# Nanobody variants against the β-strand surface of a lipoprotein

The surface this nanobody covers on its target, a lipoprotein, is built mostly from β-strands. They expose phenylalanines, valines and leucines alongside a few charged side chains, and two loops and a short stretch of helix complete the site.

Target sequence: MKVNFIYRIFKILFLSVLFFSCSSDLDFDQTKDLKLEPVFVTNLAYFNVPATQLANSGGGQVLFDEQFFDAFKEKFFRDNLIKAELDFEIENTIIRDFTVEILLLDANGQILETDSYSVPAYSGNSNVIKYPTEVFENQRLELLKKTAKLAFFVRMAPGPALDQNSTGSLKLRSGATAYMEIE

Starting nanobody: DVQLVESGGGLVQAGGSLRLSCAASGFTFNEYAMYWGRQAPGKGREWVSGILSGSSYTAYASSVKGRFTISRDNAKNTLYLQMNNLKPEDTALYYCARGSPGGFNTLDDPNAHWGQGTQVTVSS

A model of the two together, with the target as the first chain:
């Protein structure tokens, strides 16, 4: 028991010397040359519209929604952000064509940017569409930093009426990738 | 409590105009998208028009596009619908609704907030 206590004391002292030795060689000028380029990925907006929600519309209905966009809310994050990418995927299992518009809105609700996506009708096979990445650099990145909300407009194209027995849904998934530089 | 109170309905001749108002209270009006719906007797509810929280984007049902104009005054917590060139098929109970964040089912959503409506009757 007493021997094990002495051994534990030696282990603690040895570990302390190692930590002290490593930290004493650190040059402050090394941090000036250090460039950190972290990459962060986060989920953004999601929606799921079942065909049954469209049943009593008779066609020509425009669905819309606004969601808070706080992915780049933190000041430290915005100040060190050099590039961002937004990715959108749409899966349609409803036998109707759609148009989906996505609006970037500022805190006052003013439109900063509009992106439009065509969505073909379901044809019996998987219909997940991955749209081209929206790249935000320079001036476009400054618009994204001002974005406080996303707005979604879903327009169903003309076609056969849907009813309470209609199946399928229109789904959107989105993600953001933030490229940072910390010096 | 969320409250939506519609007004401005009435009887009008075909080709005439009306302006509907919706007074909102019990929530931060300028944070929500708003829309108008209508229901004719014996028919389902029909979406008419919508407007974003900042008034920057508006949308219309094809049956009313070019004749109806939605607007809002965020300082007065009021939603408007200007209806021009009215037709007998526009006869309905008109109601305003508040959009729900993260949902598209505002017309059929049991959690949607509705006004009691204002009657518009268009005679031929």
């Amino acid at each position: 028991m007493k021997v094990n206590f002495i051994y534990r004391i030696f282990k603690i002292l040895f570990l302390s010397v190692l930590f002290f030795s490593c930290s004493s060689d650190l040059d402050f000028d090394q941090t000036k040359d250090l460039k950190l380029e972290p990459v962060f990925v986060t989920n953004l907006a999601y929606f799921n519209v079942p065909a049954t929600q469209l049943a009593n519309s008779g066609g020509g209905q425009v669905l819309f929604d606004e969601q808070f966009f706080d992915a780049f809310k933190e000041k430290f994050f915005r100040d060190n952000l050099i590039k961002a990418e937004l990715d959108f995927e749409i899966e349609n299992t409803i036998i109707r064509d759609f148009t989906v518009e996505i609006l970037l809105l500022d805190a006052n609700g003013q439109i900063l940017e509009t992106d439009s996506y065509s969505v073909p009708a379901y044809s019996g096979n998987s219909n997940v569409i991955k749209y081209p990445t929206e790249v935000f650099e320079n001036q476009r990145l400054e618009l994204l930093k001002k974005t406080a909300k996303l707005a979604f407009f879903v327009r169903m194209a003309p076609g056969p009426a849907l009813d309470q027995n209609s199946t399928g849904s229109l789904k959107l998934r989105s993600g953001a990738t933030a490229y940072m530089e910390i010096e | 409590d969320v409250q939506l109170v519609e007004s401005g309905g009435g009887l009008v001749q075909a080709g005439g105009s009306l302006r509907l108002s919706c007074a909102a209270s019990g929530f931060t009006f300028n944070e929500y998208a708003m829309y108008w719906g209508r229901q004719a007797p014996g028919k389902g509810r029909e979406w008419v028009s919508g407007i974003l929280s900042g008034s920057s984007y508006t949308a219309y049902a094809s049956s009313v596009k070019g004749r109806f104009t939605i607007s809002r005054d965020n300082a007065k917590n009021t939603l408007y619908l200007q209806m021009n060139n009215l037709k007998p098929e526009d006869t309905a109970l008109y109601y305003c609704a508040r959009g729900s964040p993260g949902g598209f089912n505002t017309l059929d959503d049991p959690n949607a907030h509705w006004g009691q409506g204002t009657q518009v009757t268009v005679s031929s």

All structures and binding changes here are computational predictions, not experimental observations. Numbering is sequential along each chain and follows no antibody scheme. Each round edits the best binder so far, called the reference, and an edit is carried forward only if it ranks better.

## Round 1: D108N

Binder Asp108, in CDR3, only grazes Gln53 on the target's helix. With asparagine here the design ranks better and becomes the reference. Asn108 packs against Gln53 and hydrogen-bonds to the backbone of target Thr52, while binder Asn105 gains hydrogen bonds to the backbone of target Phe64. An amide can donate a hydrogen bond where a carboxylate cannot, which may help seat the loop.

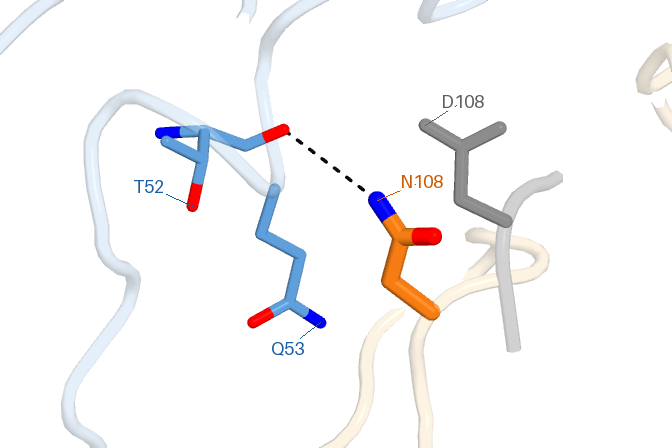
D108N beside target Thr52 and Gln53, with the old side chain gray, the new one orange and target residues blue. In every panel, a dashed line is a polar contact in that particular model; the text follows the consensus of the predictions, so the two can differ.

## Round 2: P101L

Pro101 in CDR3 lightly contacts target Asp65, Glu66 and Gln67. The leucine variant is predicted to bind far worse and cannot be placed reliably on the target. Proline's ring restricts the backbone, so it may be holding CDR3 in shape.

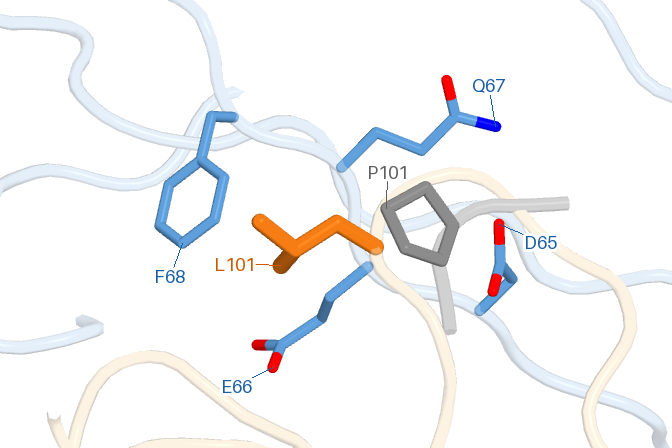
P101L laid onto the earlier design's pose, near target Asp65, Glu66 and Gln67.

## Round 3: T106Y

Binder Thr106, also in CDR3, hydrogen-bonds to target Gln53 and rests against both it and Leu63. Tyrosine underperforms in silico. It keeps only the Leu63 contact, and binder Asn105 loses its hydrogen bonds to target Phe64. The bulky ring probably nudges the loop away from that strand.

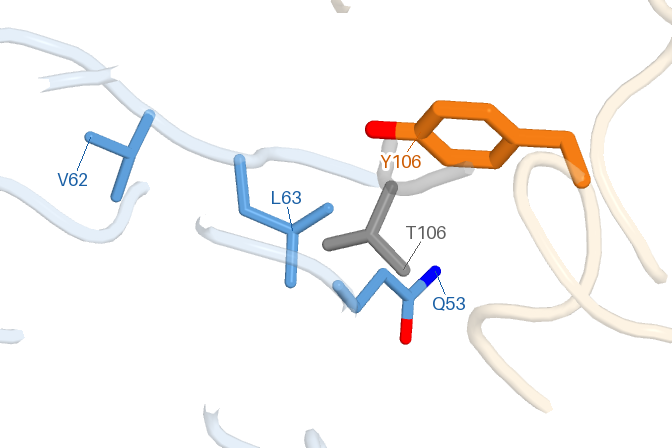
T106Y near target Gln53, Val62 and Leu63, with the old binder laid onto the new pose.

## Round 4: S53I

In CDR2, Ser53 hydrogen-bonds to target Glu66 and Lys149 through its hydroxyl, and to Glu66 through its backbone. Isoleucine ranks far worse, with no dependable model of the complex. A branched hydrocarbon likely suits this spot poorly, since it adds bulk and offers the two charged groups no partner.

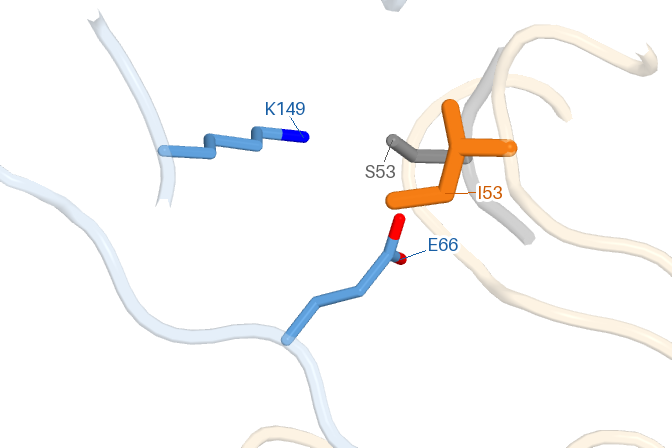
S53I with target Glu66 and Lys149.

## Round 5: I51L

Binder Ile51, in CDR2, makes only glancing contact with target Phe64. Swapping it for its isomer leucine is predicted to impair binding severely, and no convincing pose emerges. The contacts do not explain this, though the side chain may support CDR2 from within the nanobody.

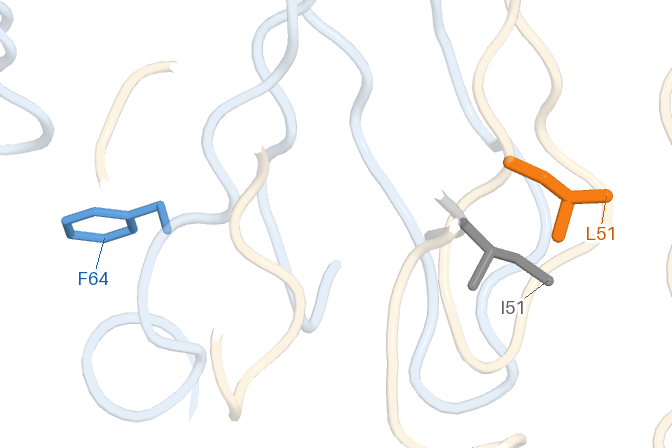
I51L with target Phe64.

## Round 6: G50N

Gly50, at the start of CDR2, also just brushes target Phe64. The asparagine variant ranks worse. Asn50 hydrogen-bonds to the Phe64 backbone, but the nanobody shifts: binder Asn105 loses its bonds to that backbone, and binder Ala33 its bond to target Glu66. Making room for a side chain seems to cost more than the new contacts return.

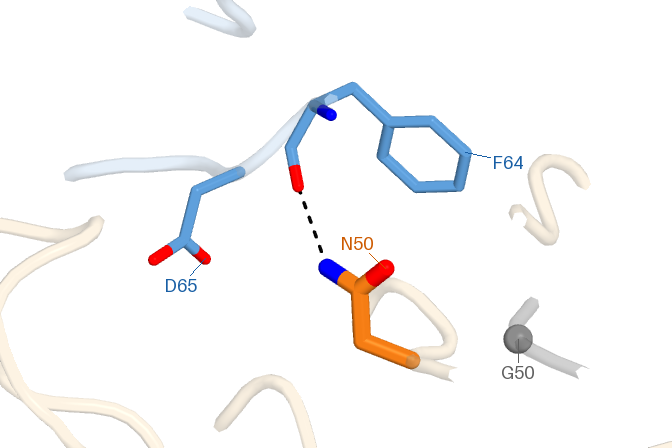
G50N with target Phe64 and Asp65.

## Round 7: Y32M

Tyr32 in CDR1 scarcely reaches target Glu66. Methionine ranks about the same, so tyrosine stays. Met32 is equally marginal at the interface, and neighboring Ala33 loses its backbone hydrogen bond to target Glu66. Neither side chain appears to contribute much directly.

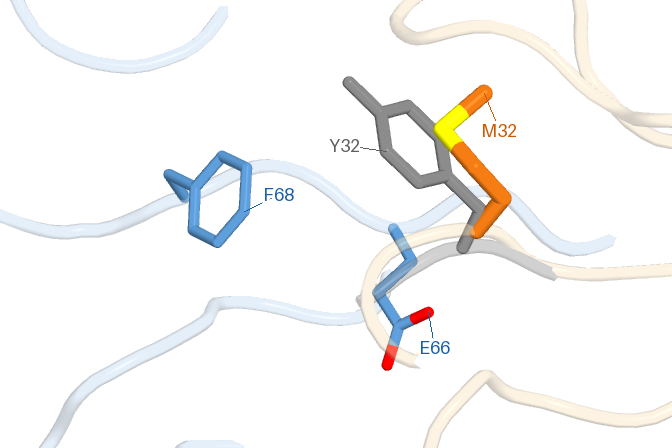
Y32M with target Glu66 and Phe68.

## Round 8: G103N

The backbone of Gly103, in CDR3, hydrogen-bonds to target Gln53. Asparagine is predicted to diminish binding sharply, leaving the nanobody's placement uncertain. The loop may need glycine's conformational freedom here, or simply lack space for a side chain.

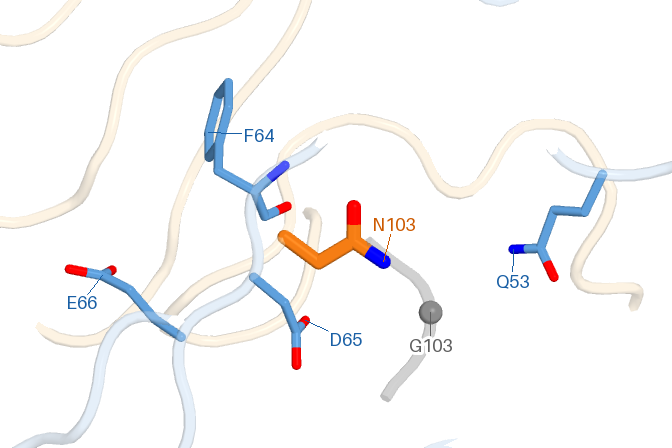
G103N laid onto the earlier design's pose, near target Gln53, Phe64 and Asp65.

## Round 9: L52H

Binder Leu52, in CDR2, lies against target Phe64, Glu66, Ala151 and Phe153. Histidine underperforms badly in silico and gives no trustworthy pose. Its polar ring is probably a poor match for this largely hydrophobic patch.

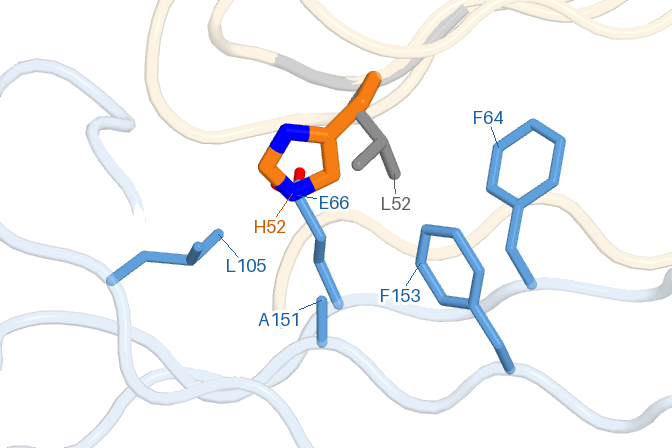
L52H laid onto the earlier design's pose, among target Phe64, Glu66, Ala151 and Phe153.

## Round 10: L52Y

The same leucine, nestled against target Phe64, Ala151 and Phe153, now becomes tyrosine. This variant ranks far worse than the reference, again without a reliable pose. Both replacements are flat rings bearing polar groups, which suggests the patch prefers a compact aliphatic side chain.

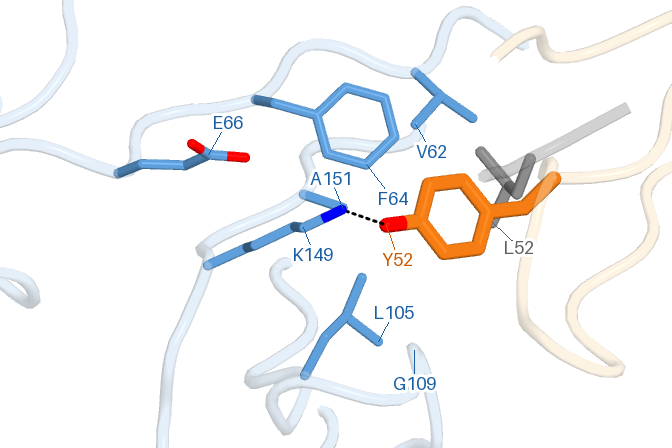
L52Y with target Phe64, Glu66, Leu105 and Ala151.

## Round 11: Y57R

In the reference, Tyr57 of CDR2 leans on target Val62 and Phe153. Arginine is predicted to improve binding and joins D108N in the new reference. Arg57 forms a salt bridge with target Glu101 while packing against Leu103 and Phe153. A long stem with a charged tip plausibly suits a greasy patch with an acid at its rim. The gain comes despite lost hydrogen bonds from binder Ala33 to target Glu66 and from binder Asn108 to target Thr52.

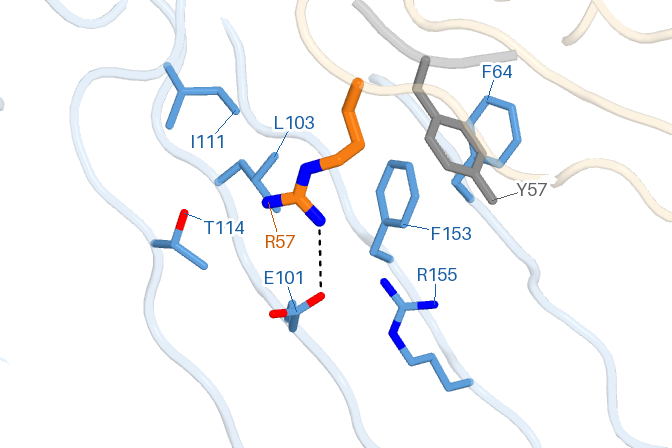
Y57R with target Glu101, Leu103, Phe153 and Arg155.

## Round 12: R57H

Histidine now replaces that arginine, the partner of target Glu101, Leu103 and Phe153. The variant is predicted to bind worse. His57 retains both hydrophobic contacts but loses the salt bridge, presumably because it is shorter and mostly neutral. This points to charge and reach as arginine's advantage over both rings.

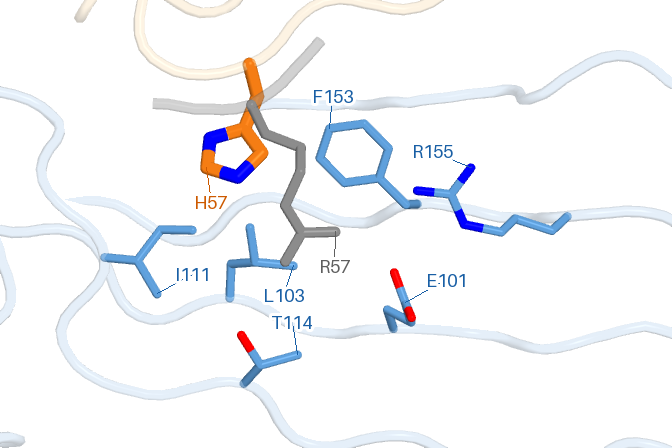
R57H with target Glu101, Leu103 and Phe153.

## Round 13: S53T

Binder Ser53, hydrogen-bonded to target Glu66 and Lys149, gains a methyl group as threonine. The design ranks far worse. Thr53 keeps the backbone bond and presses against Glu66, but both side-chain hydrogen bonds disappear. Taken with isoleucine, this suggests that a hydroxyl must be precisely oriented here and that a β-branch gets in the way.

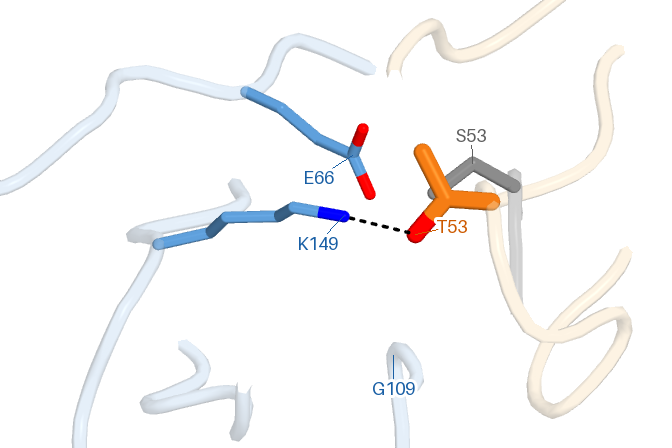
S53T with target Glu66, Gly109 and Lys149.

## Round 14: G99I

Gly99, at the base of CDR3, has no persistent contact with the target. The isoleucine variant outperforms the reference in silico and takes its place. Ile99 packs against target Phe64, as framework Trp47 now does, while binder Leu52 gives up that contact. The added side chain likely fills empty space beside the aromatic ring.

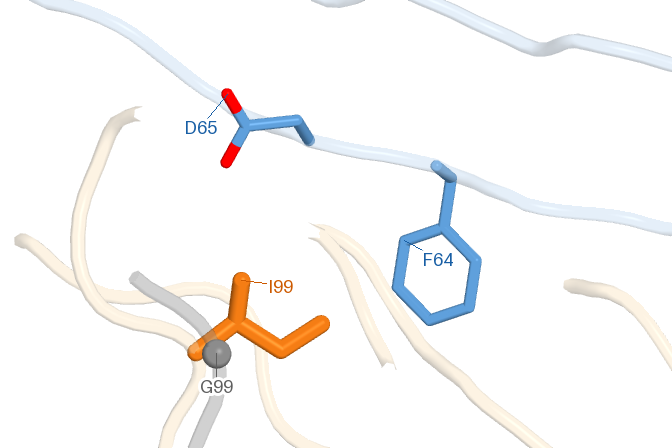
G99I with target Phe64 and Asp65.

## Round 15: N105I

Binder Asn105, in CDR3, hydrogen-bonds through its side chain to the backbone of target Val62 and Phe64. It also pairs backbone to backbone with Phe64 and packs against Leu63 and Phe64. Isoleucine is predicted to bind far worse. Ile105 holds no lasting target contact, probably because a hydrocarbon cannot satisfy the strand's backbone groups as the amide does.

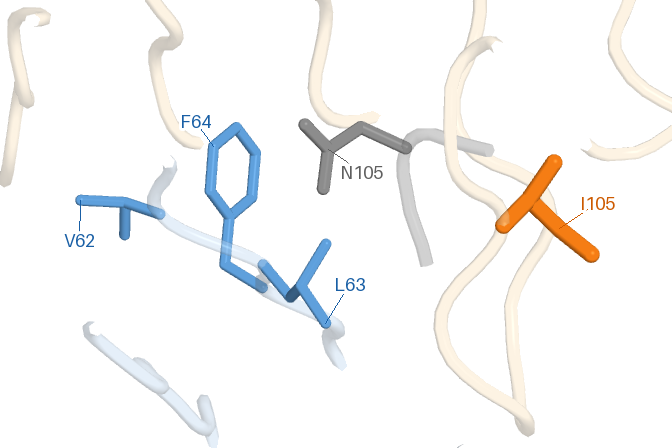
N105I with target Val62, Leu63 and Phe64.

## Round 16: N105T

Threonine is tried in place of the same asparagine, which runs alongside target Val62 to Phe64. The edit is predicted to impair binding. Thr105 preserves the backbone pairing and packing with Phe64, but the side-chain hydrogen bonds are gone. Both substitutions lose those bonds, so the amide's geometry appears to matter beyond polarity alone.

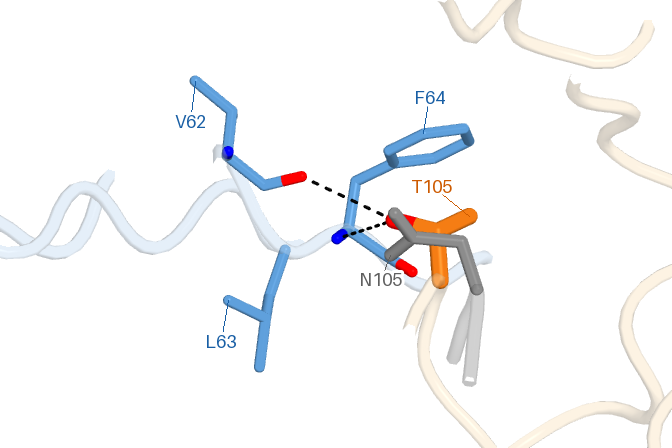
N105T with target Val62, Leu63 and Phe64.

## Round 17: G54L

Gly54 in CDR2 makes a backbone hydrogen bond to target Gln110. Leucine leaves predicted binding about unchanged and is not kept. Leu54 trades that bond for packing against Asn108 and Gly109 in the same target loop, and the gains and losses may roughly cancel.

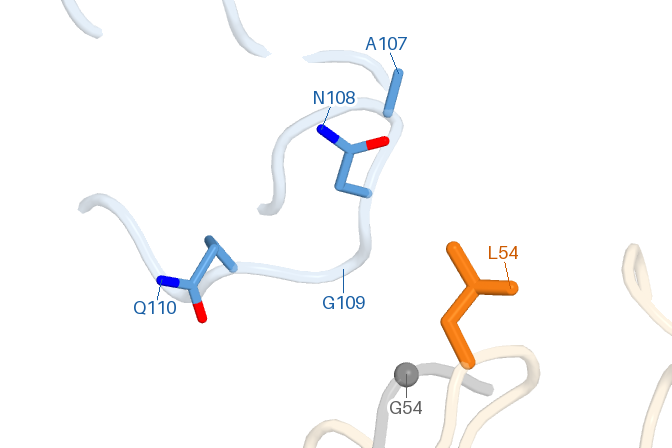
G54L with target Asn108, Gly109 and Gln110.

## D108N+Y57R+G99I

The best design overall carries D108N+Y57R+G99I. It ranks far better than the starting nanobody, and its interface is modelled with confidence.

Final nanobody: DVQLVESGGGLVQAGGSLRLSCAASGFTFNEYAMYWGRQAPGKGREWVSGILSGSSRTAYASSVKGRFTISRDNAKNTLYLQMNNLKPEDTALYYCARISPGGFNTLNDPNAHWGQGTQVTVSS

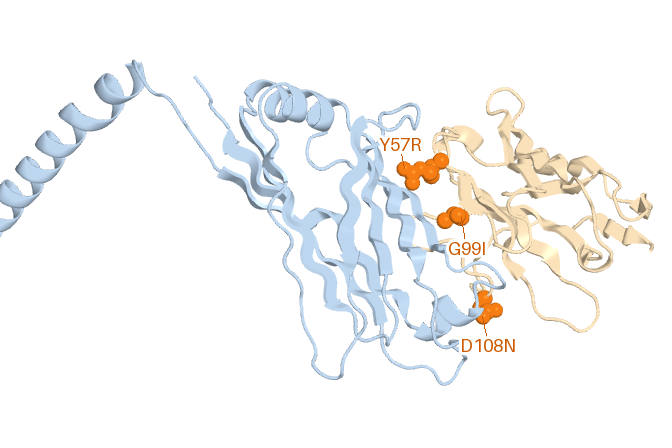
The whole final complex, with the target pale blue, the binder pale orange and side chains that differ from the start as orange spheres.

## What this target wants from a binder

The predictions favor hydrophobic cover around target Phe64, supplied by binder Ala33, Trp47 and Ile99, with an aliphatic Leu52 against target Ala151 and Phe153. Binder Phe104 spans a broad patch including target Phe47, Val49 and Phe152, although no edit tests its importance.

They also favor well-placed polar groups on the binder. Asn105 offers an amide to the backbone of target Val62 and Phe64, Ser53 a small hydroxyl to target Glu66 and Lys149, and Arg57 a long cationic side chain to target Glu101, even with target Arg155 close by. Beside the target's helix, asparagine is preferred to aspartate at binder position 108.

The changes to avoid, by these predictions, are rings at binder position 52, β-branching at 53, loss of the amide at 105 and a bulky aromatic at 106. Binder Gly50, Ile51, Pro101 and Gly103 are best retained despite their sparse contacts, since the one replacement tried at each ranks worse or far worse, perhaps by disturbing how the loops meet the target.